Side-chain replacements in a helical minibinder against ribosomal protein bS16

The starting design was a 65-residue minibinder that laid two helices against bS16, a protein of the small ribosomal subunit, here from Chloroflexota.

Target sequence: MVRIRLRRTGLRHQPSYRIVVADIESPRDGKFLEIIGSYIPTTEPFSFEVKEDRVFEWMKNGALPSESVMKLFKSVGLLDRLERYKKGENLEVLLEEANKAYAERAAKIKA

Starting binder sequence: SPEELDDLWDNFSYEFFKAMRKIAKKVSGKDRKKVKKLFKKLYIKLEKEYEKFEEEVLELLARNQ

Backbone model:
Amino acid sequence: MVRIRLRRTGLRHQPSYRIVVADIESPRDGKFLEIIGSYIPTTEPFSFEVKEDRVFEWMKNGALPSESVMKLFKSVGLLDRLERYKKGENLEVLLEEANKAYAERAAKIKA
Amino acid sequence: SPEELDDLWDNFSYEFFKAMRKIAKKVSGKDRKKVKKLFKKLYIKLEKEYEKFEEEVLELLARNQ
């Protein structure tokens, strides 16, 4: 079974994460199959980017996001775009919307 | 299981920072940055203690297999 989960980066004193796809039996600090995004919880709004085409493909193939990842996906509108993709909307258009939304979020981040 | 302990921490982490952002909005200017710094400092301590806890639990689980 494959999971989409958070992986703490090695920088101490600065909480930051990668969003990774990993086998369920992999240790938290062990092997992963792909790095698909990043998450910094301490900014406002929180910093978040993910390759939505990779998320859609992995989830189509049975990958299960962790509960925390699902909450993050919902917060950034990914789950709404996924439903639109399943209903037949053009992937390239959805990815452009996602990239614009991520850029807008990044521009709002206050130190 | 190791997965359960990872999920527990990650869910706590999400709620912890959500609470931080909510509380920080109730103060302004320099105090907002100070509130965030206090939360971040606490988070790092809790993360380190959770790692110790996790190692001990996993060791006990391994001994009972």

On the first helix, E3 and D7 formed salt bridges with target R3, and D6 with target R28. Binder N11, Y14 and E15 met the target helix bearing E67, S68, K71 and L72, while F17, M20 and R21 lay against the target loop around P41 and T42. On the second helix, K40, Y43 and I44 gathered around target P15, and K36, E47 and E54 paired with target E44, R8 and R28, respectively.

All structures here were computed, and every statement about binding is a prediction drawn from a modeled interface, not a measurement. Each mutant was built on the best design up to that point, called the reference, and compared with it.

The mutant D7Q+D10H was predicted to weaken binding. Binder D7 had paired with target R3, and D10 had only grazed target L6 and S68. The mutant settled into a different pose, with Q7 hydrogen-bonded to target D29 and H10 to the backbone of target S26 and R28. Removing two carboxylates near an arginine-rich surface may have cost the helix its original placement, though neither replacement could be blamed alone.

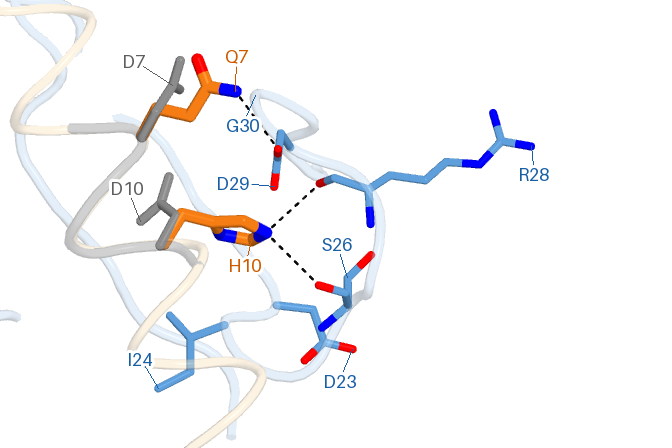
D7Q+D10H near target S26, R28 and D29, with the old binder laid onto the new pose; old side chains are gray, new ones orange and target residues blue. The close-ups each come from a single predicted structure, whose polar contacts are dashed; the discussion ignores those that don't recur across predictions.

E15V+K33E+E47D ranked about level with the reference. Valine at binder position 15 gave up the salt bridge to target K71, and position 33 made no lasting contact with either charge. The shorter D47 kept its pairing with target R8 and added target R12. Elsewhere, binder D7 moved from target R3 to S66 and S68, and N11 lost its hydrogen bond to target E67. Gains and losses may have canceled, and the starting design remained the reference.

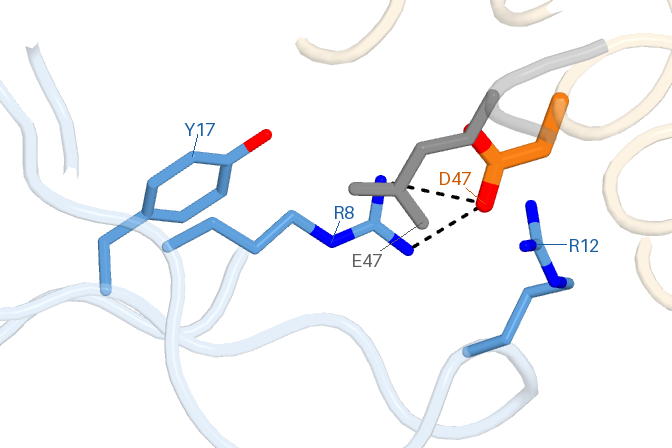
E47D with target R8, R12 and Y17.

The single replacement I44L was predicted to be beneficial. Both isomers packed against target H13 and P15 from the second helix, so the contacts did not explain the gain. Leucine branches farther from the backbone and is generally more comfortable in a helix, which may have allowed a better fit against these two rings. This mutant became the reference.

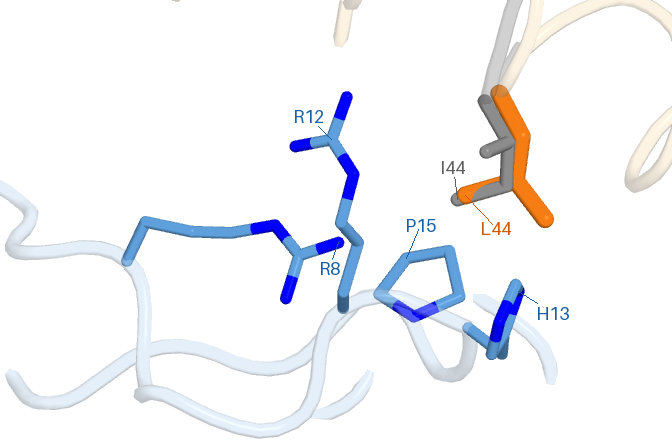
I44L with target R8, R12, H13 and P15.

D7E+F17Y was expected to be a far weaker binder. In the reference, D7 had paired with target R3 and F17 had rested on target P15, P41 and T42, but the mutant could not be placed reliably. A longer acid might have upset the polar geometry, or a hydroxyl might have been unwelcome among the prolines. The pair did not distinguish these possibilities.

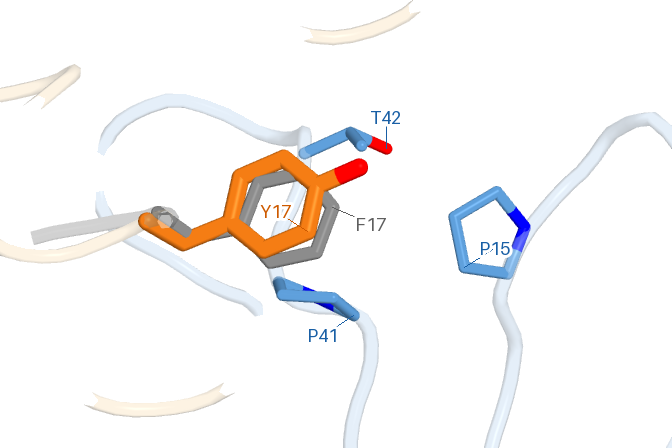
F17Y with target P15, P41 and T42.

E3D+L44I underperformed in silico. Binder D3 still paired with target R3 and touched I24, while I44 still lay on target H13 and P15. Binder K48 also came close to target R12, a potentially repulsive meeting of positive charges. Since this mutant undid the earlier gain at position 44, the return to isoleucine could account for the decline without any penalty from the shorter acid.

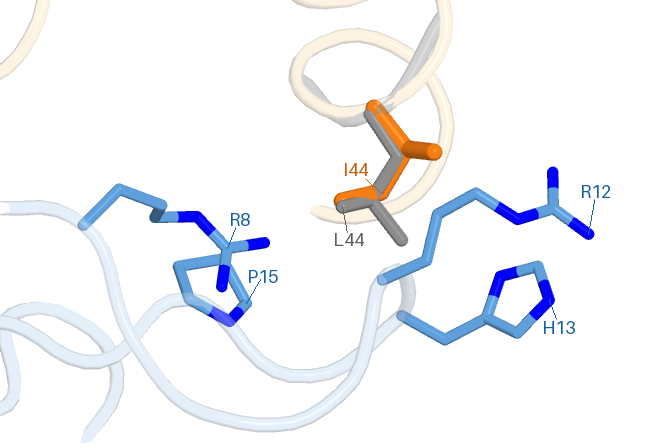
L44I with target R8, R12, H13 and P15.

For D10Q+L44V, the predicted effect was neutral. Binder D10, which in this reference touched target L6 and paired with R28, became a glutamine that lost the salt bridge but packed on both L6 and Y17 of the target. The smaller V44 kept target H13 and lost P15. Binder D7 again shifted from target R3 toward S68. The added packing may have offset the losses, and the reference was retained.

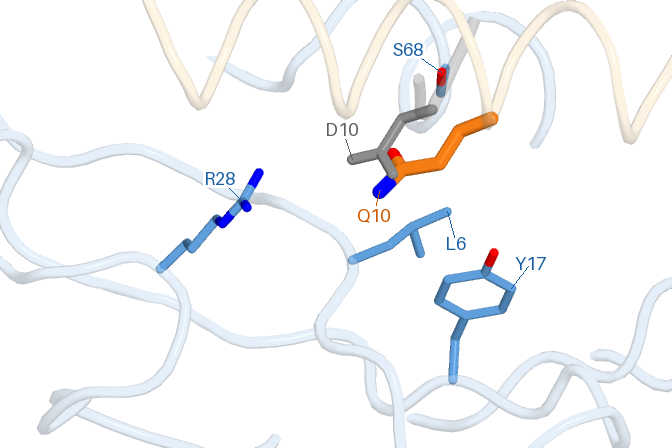
D10Q with target L6, Y17, R28 and S68.

E3W+E15Y ranked worse. Binder W3 packed against target R3 and I24, and Y15 against target K71, so aromatic rings stood where there had been salt bridges. Rings can lie favorably along arginine and lysine, but they do not balance the charge, which may explain the decline. A salt bridge regained between binder E54 and target R28 did not rescue the mutant.

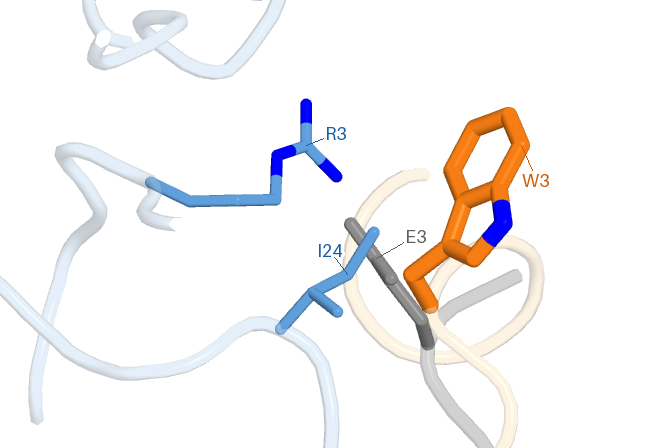
E3W with target R3 and I24.

D6N+E55F was predicted to weaken binding severely. Binder D6 had lain against target R28, whereas E55 on the second helix had no stable contact. No dependable pose emerged for the mutant. Both replacements removed negative charge from a binder facing a basic surface, and one added a large hydrophobic group, but their effects could not be separated.

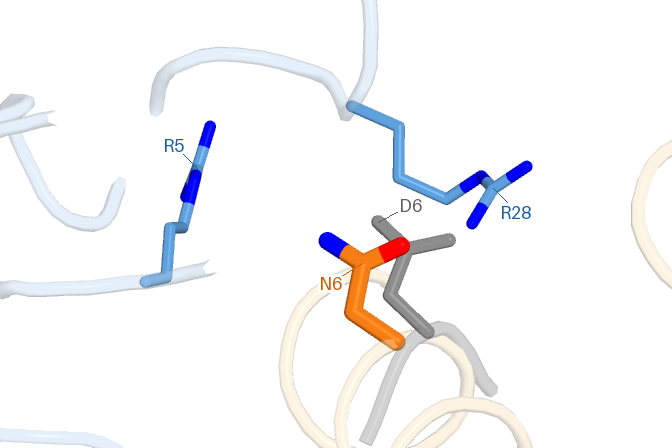
D6N with target R5 and R28.

With E54Q+E55M, the design ranked far worse. Neither glutamate had held a consistent contact in the reference, and the mutant had no well-defined pose, so direct contacts offered no explanation. As in the preceding mutant, two acids were lost and position 55 became hydrophobic. Weaker long-range attraction or an effect on the binder's own fold was conceivable.

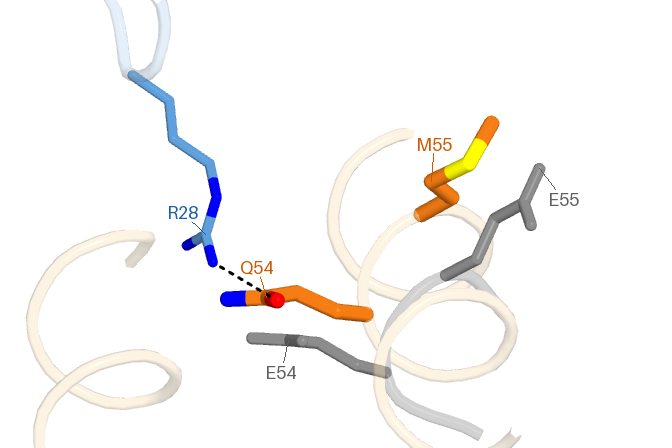
E54Q+E55M with target R28.

E15M alone was predicted to be strongly deleterious. It removed the carboxylate that had paired with target K71, and the complex could no longer be modeled with confidence. Yet valine at this position had been tolerated in the company of two other replacements, so the lost salt bridge was at best a partial explanation. That earlier mutant had also gained an acid at position 33, which might have compensated.

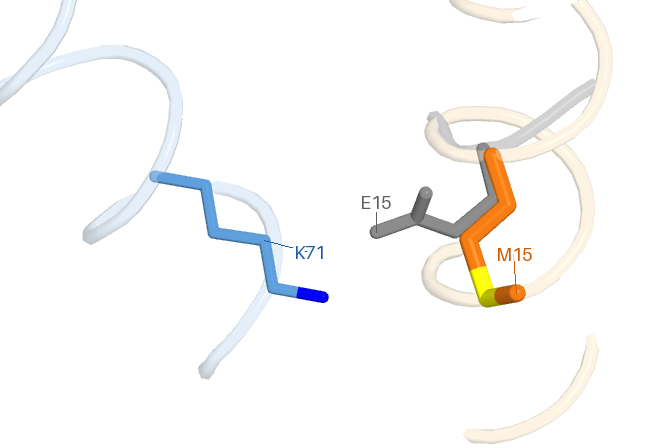
E15M with target K71, the mutant laid onto the earlier design's pose.

N11L+K36F+E54A was expected to be a stronger binder. Binder N11 had hydrogen-bonded to target E67 and the S68 backbone, whereas leucine packed against E67 and K71, whose long side chains offer nonpolar surface beneath their charged tips. Binder F36 exchanged the lysine's salt bridge to target E44 for packing on T42 and E44. Position 54 stayed out of contact. Binder R21 picked up target E44 and the T43 backbone, while F17 lost target P15 and M20 lost T42. Broader nonpolar contact plausibly helped, though no replacement was tested alone. All three entered the reference.

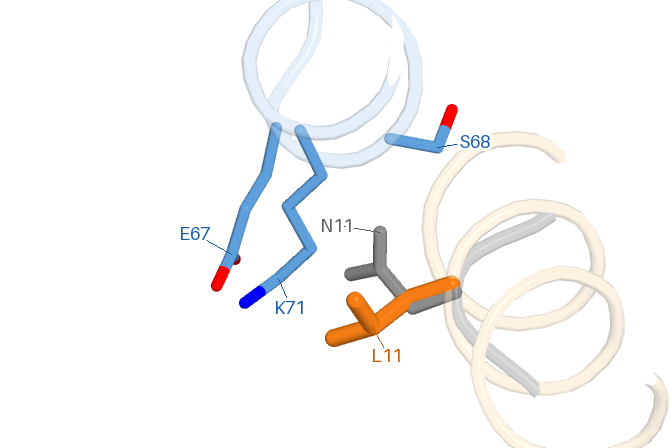
N11L with target E67, S68 and K71.

S13T+Y14I outperformed that reference in silico. Binder S13 had only brushed target Y17, but threonine, with its extra methyl group, packed against both Y17 and P41. Binder Y14 had lain on target K71 and L72, whereas the more compact isoleucine met Y39, S68 and L72. Meanwhile, binder D7 left target R3 to hydrogen-bond with S66 and the E67 backbone. Together the branched side chains appeared to seat the middle of the helix more snugly, and both were carried forward.

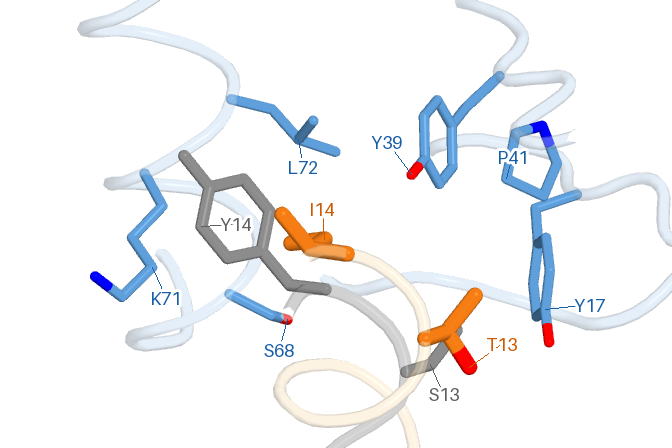
S13T+Y14I with target Y17, Y39, P41, S68, K71 and L72.

F36M+Y43K was predicted to be deleterious. Binder F36 had been packing on target T43 and E44, while methionine only skimmed T42. Binder Y43 had both covered target P15 and hydrogen-bonded to target Y17, and lysine did neither. Two broad rings had given way to flexible chains that presumably covered the surface less well, despite a new salt bridge from binder K25 to target E44.

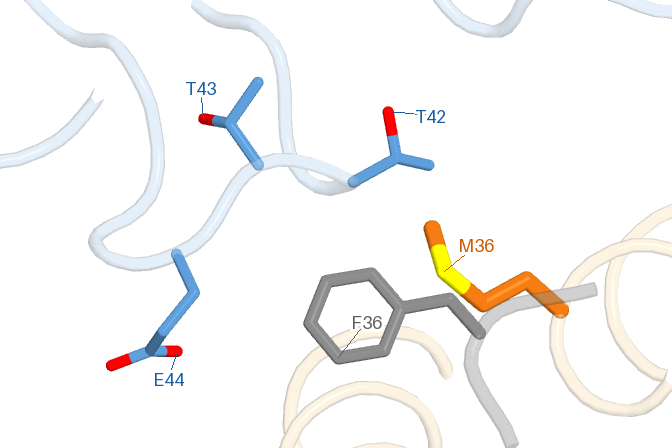
F36M with target T42, T43 and E44.

D7N+E15H+L44R ranked worse than the reference. Binder D7 had accepted hydrogen bonds from the target segment S66 to S68, whereas asparagine hardly reached S66. Position 15 was only marginally in contact with target K71 before and after. Binder R44 left target P15 and lay against H13 and the like-charged R12. The lost hydrogen bonds and the added positive charge were both plausible causes.

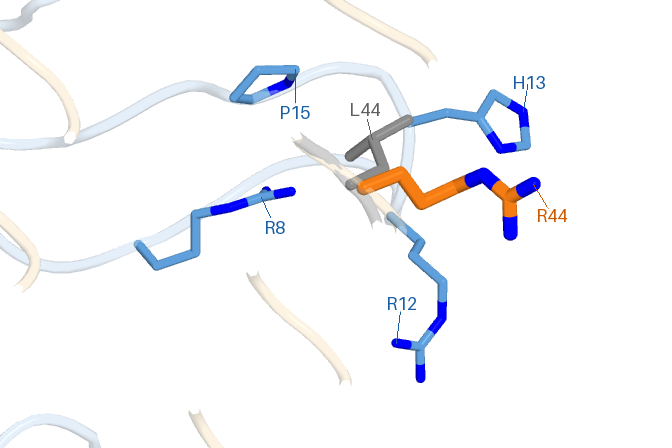
L44R with target R8, R12, H13 and P15.

K40R was predicted to leave binding essentially unchanged. Arginine kept the lysine's packing on target P15 but lost its hydrogen bond to the target H13 backbone. This suggested that the bond contributed little and that either long side chain could cover the proline. Lysine was retained.

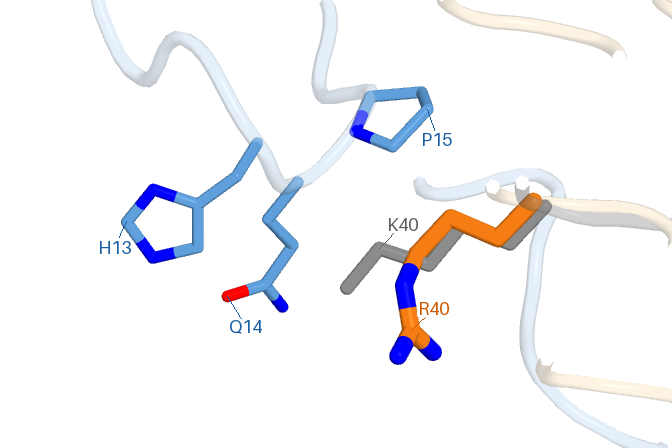
K40R with target H13, Q14 and P15.

D6W+D7H+M20S underperformed by a wide margin in silico. Binder W6 still touched target R28 but could not form the aspartate's salt bridge. Binder H7 held none of the hydrogen bonds to target S66 through S68, and the short S20 no longer reached target T42. Attachments at separate points along the first helix were lost together, which probably explained the size of the decline.

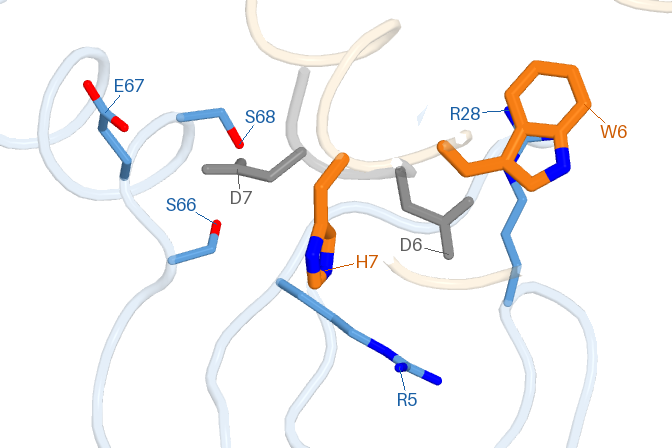
D6W+D7H with target R5, R28, S66, E67 and S68.

R63K ranked about the same as the reference. This position lay near the end of the second helix, where neither residue engaged the target, and the charge was conserved. The replacement was not adopted.

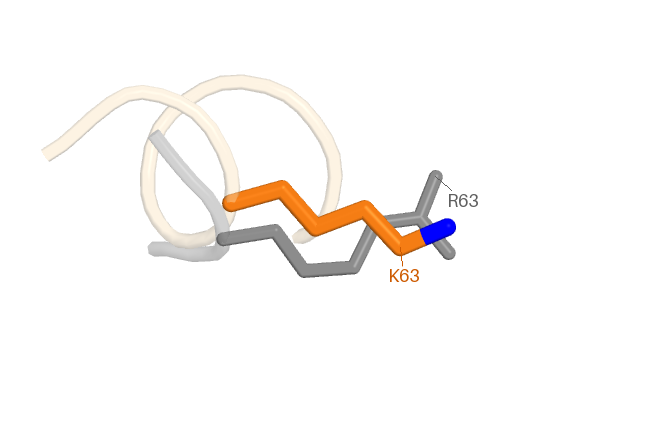
R63K, with no target residue close enough to be drawn.

N64Y was predicted to be neutral. Neither the asparagine nor the tyrosine at this neighboring position made a persistent target contact, so the added ring apparently had nothing to bind. The reference stood.

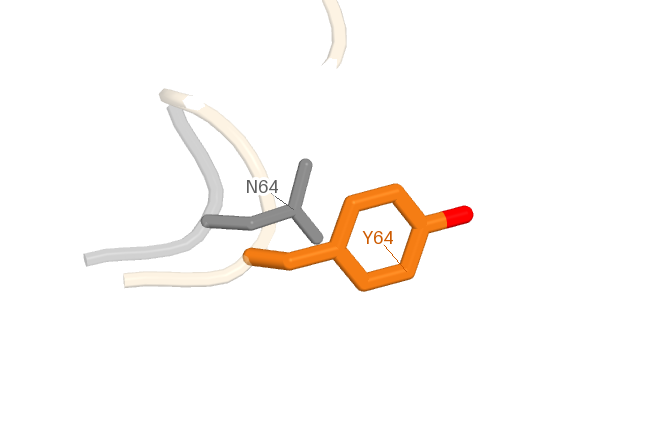
N64Y, with no target residue near enough to be shown.

The best design overall carried N11L+S13T+Y14I+K36F+I44L+E54A. It ranked far better than the starting design, and its interface was predicted with confidence.

Final binder sequence: SPEELDDLWDLFTIEFFKAMRKIAKKVSGKDRKKVFKLFKKLYLKLEKEYEKFAEEVLELLARNQ

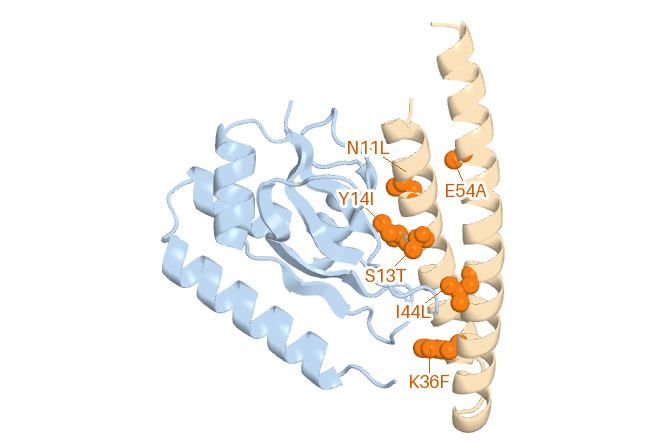
The final complex, with the target pale blue, the binder pale orange and side chains that differ from the start shown as orange spheres.

The predictions favored a binder with a closely fitted nonpolar center and acidic side chains at its margins. On the first helix, that meant leucine at 11 against target E67 and K71, threonine at 13 against target Y17 and P41, and isoleucine at 14 against target Y39 and L72, although these were gained in combinations. Binder F17, M20, R21 and F36 covered the target loop from P41 to F46. Around target P15, the favored set was lysine or arginine at 40, tyrosine at 43, and leucine over isoleucine at 44.

At the margins, the models favored acids at binder positions 3, 6 and 47 facing target R3, R28 and R8, and aspartate at 7 beside target S66 to S68. Every mutant that altered D6, D7 or E55 ranked worse, though always with other replacements present. The changes to avoid, on these predictions, were methionine at 15, aromatic rings in place of interface acids, flexible chains in place of F36 and Y43 together, and probably added positive charge near target R12. The replacements tried at binder positions 63 and 64, away from the interface, offered no predicted benefit.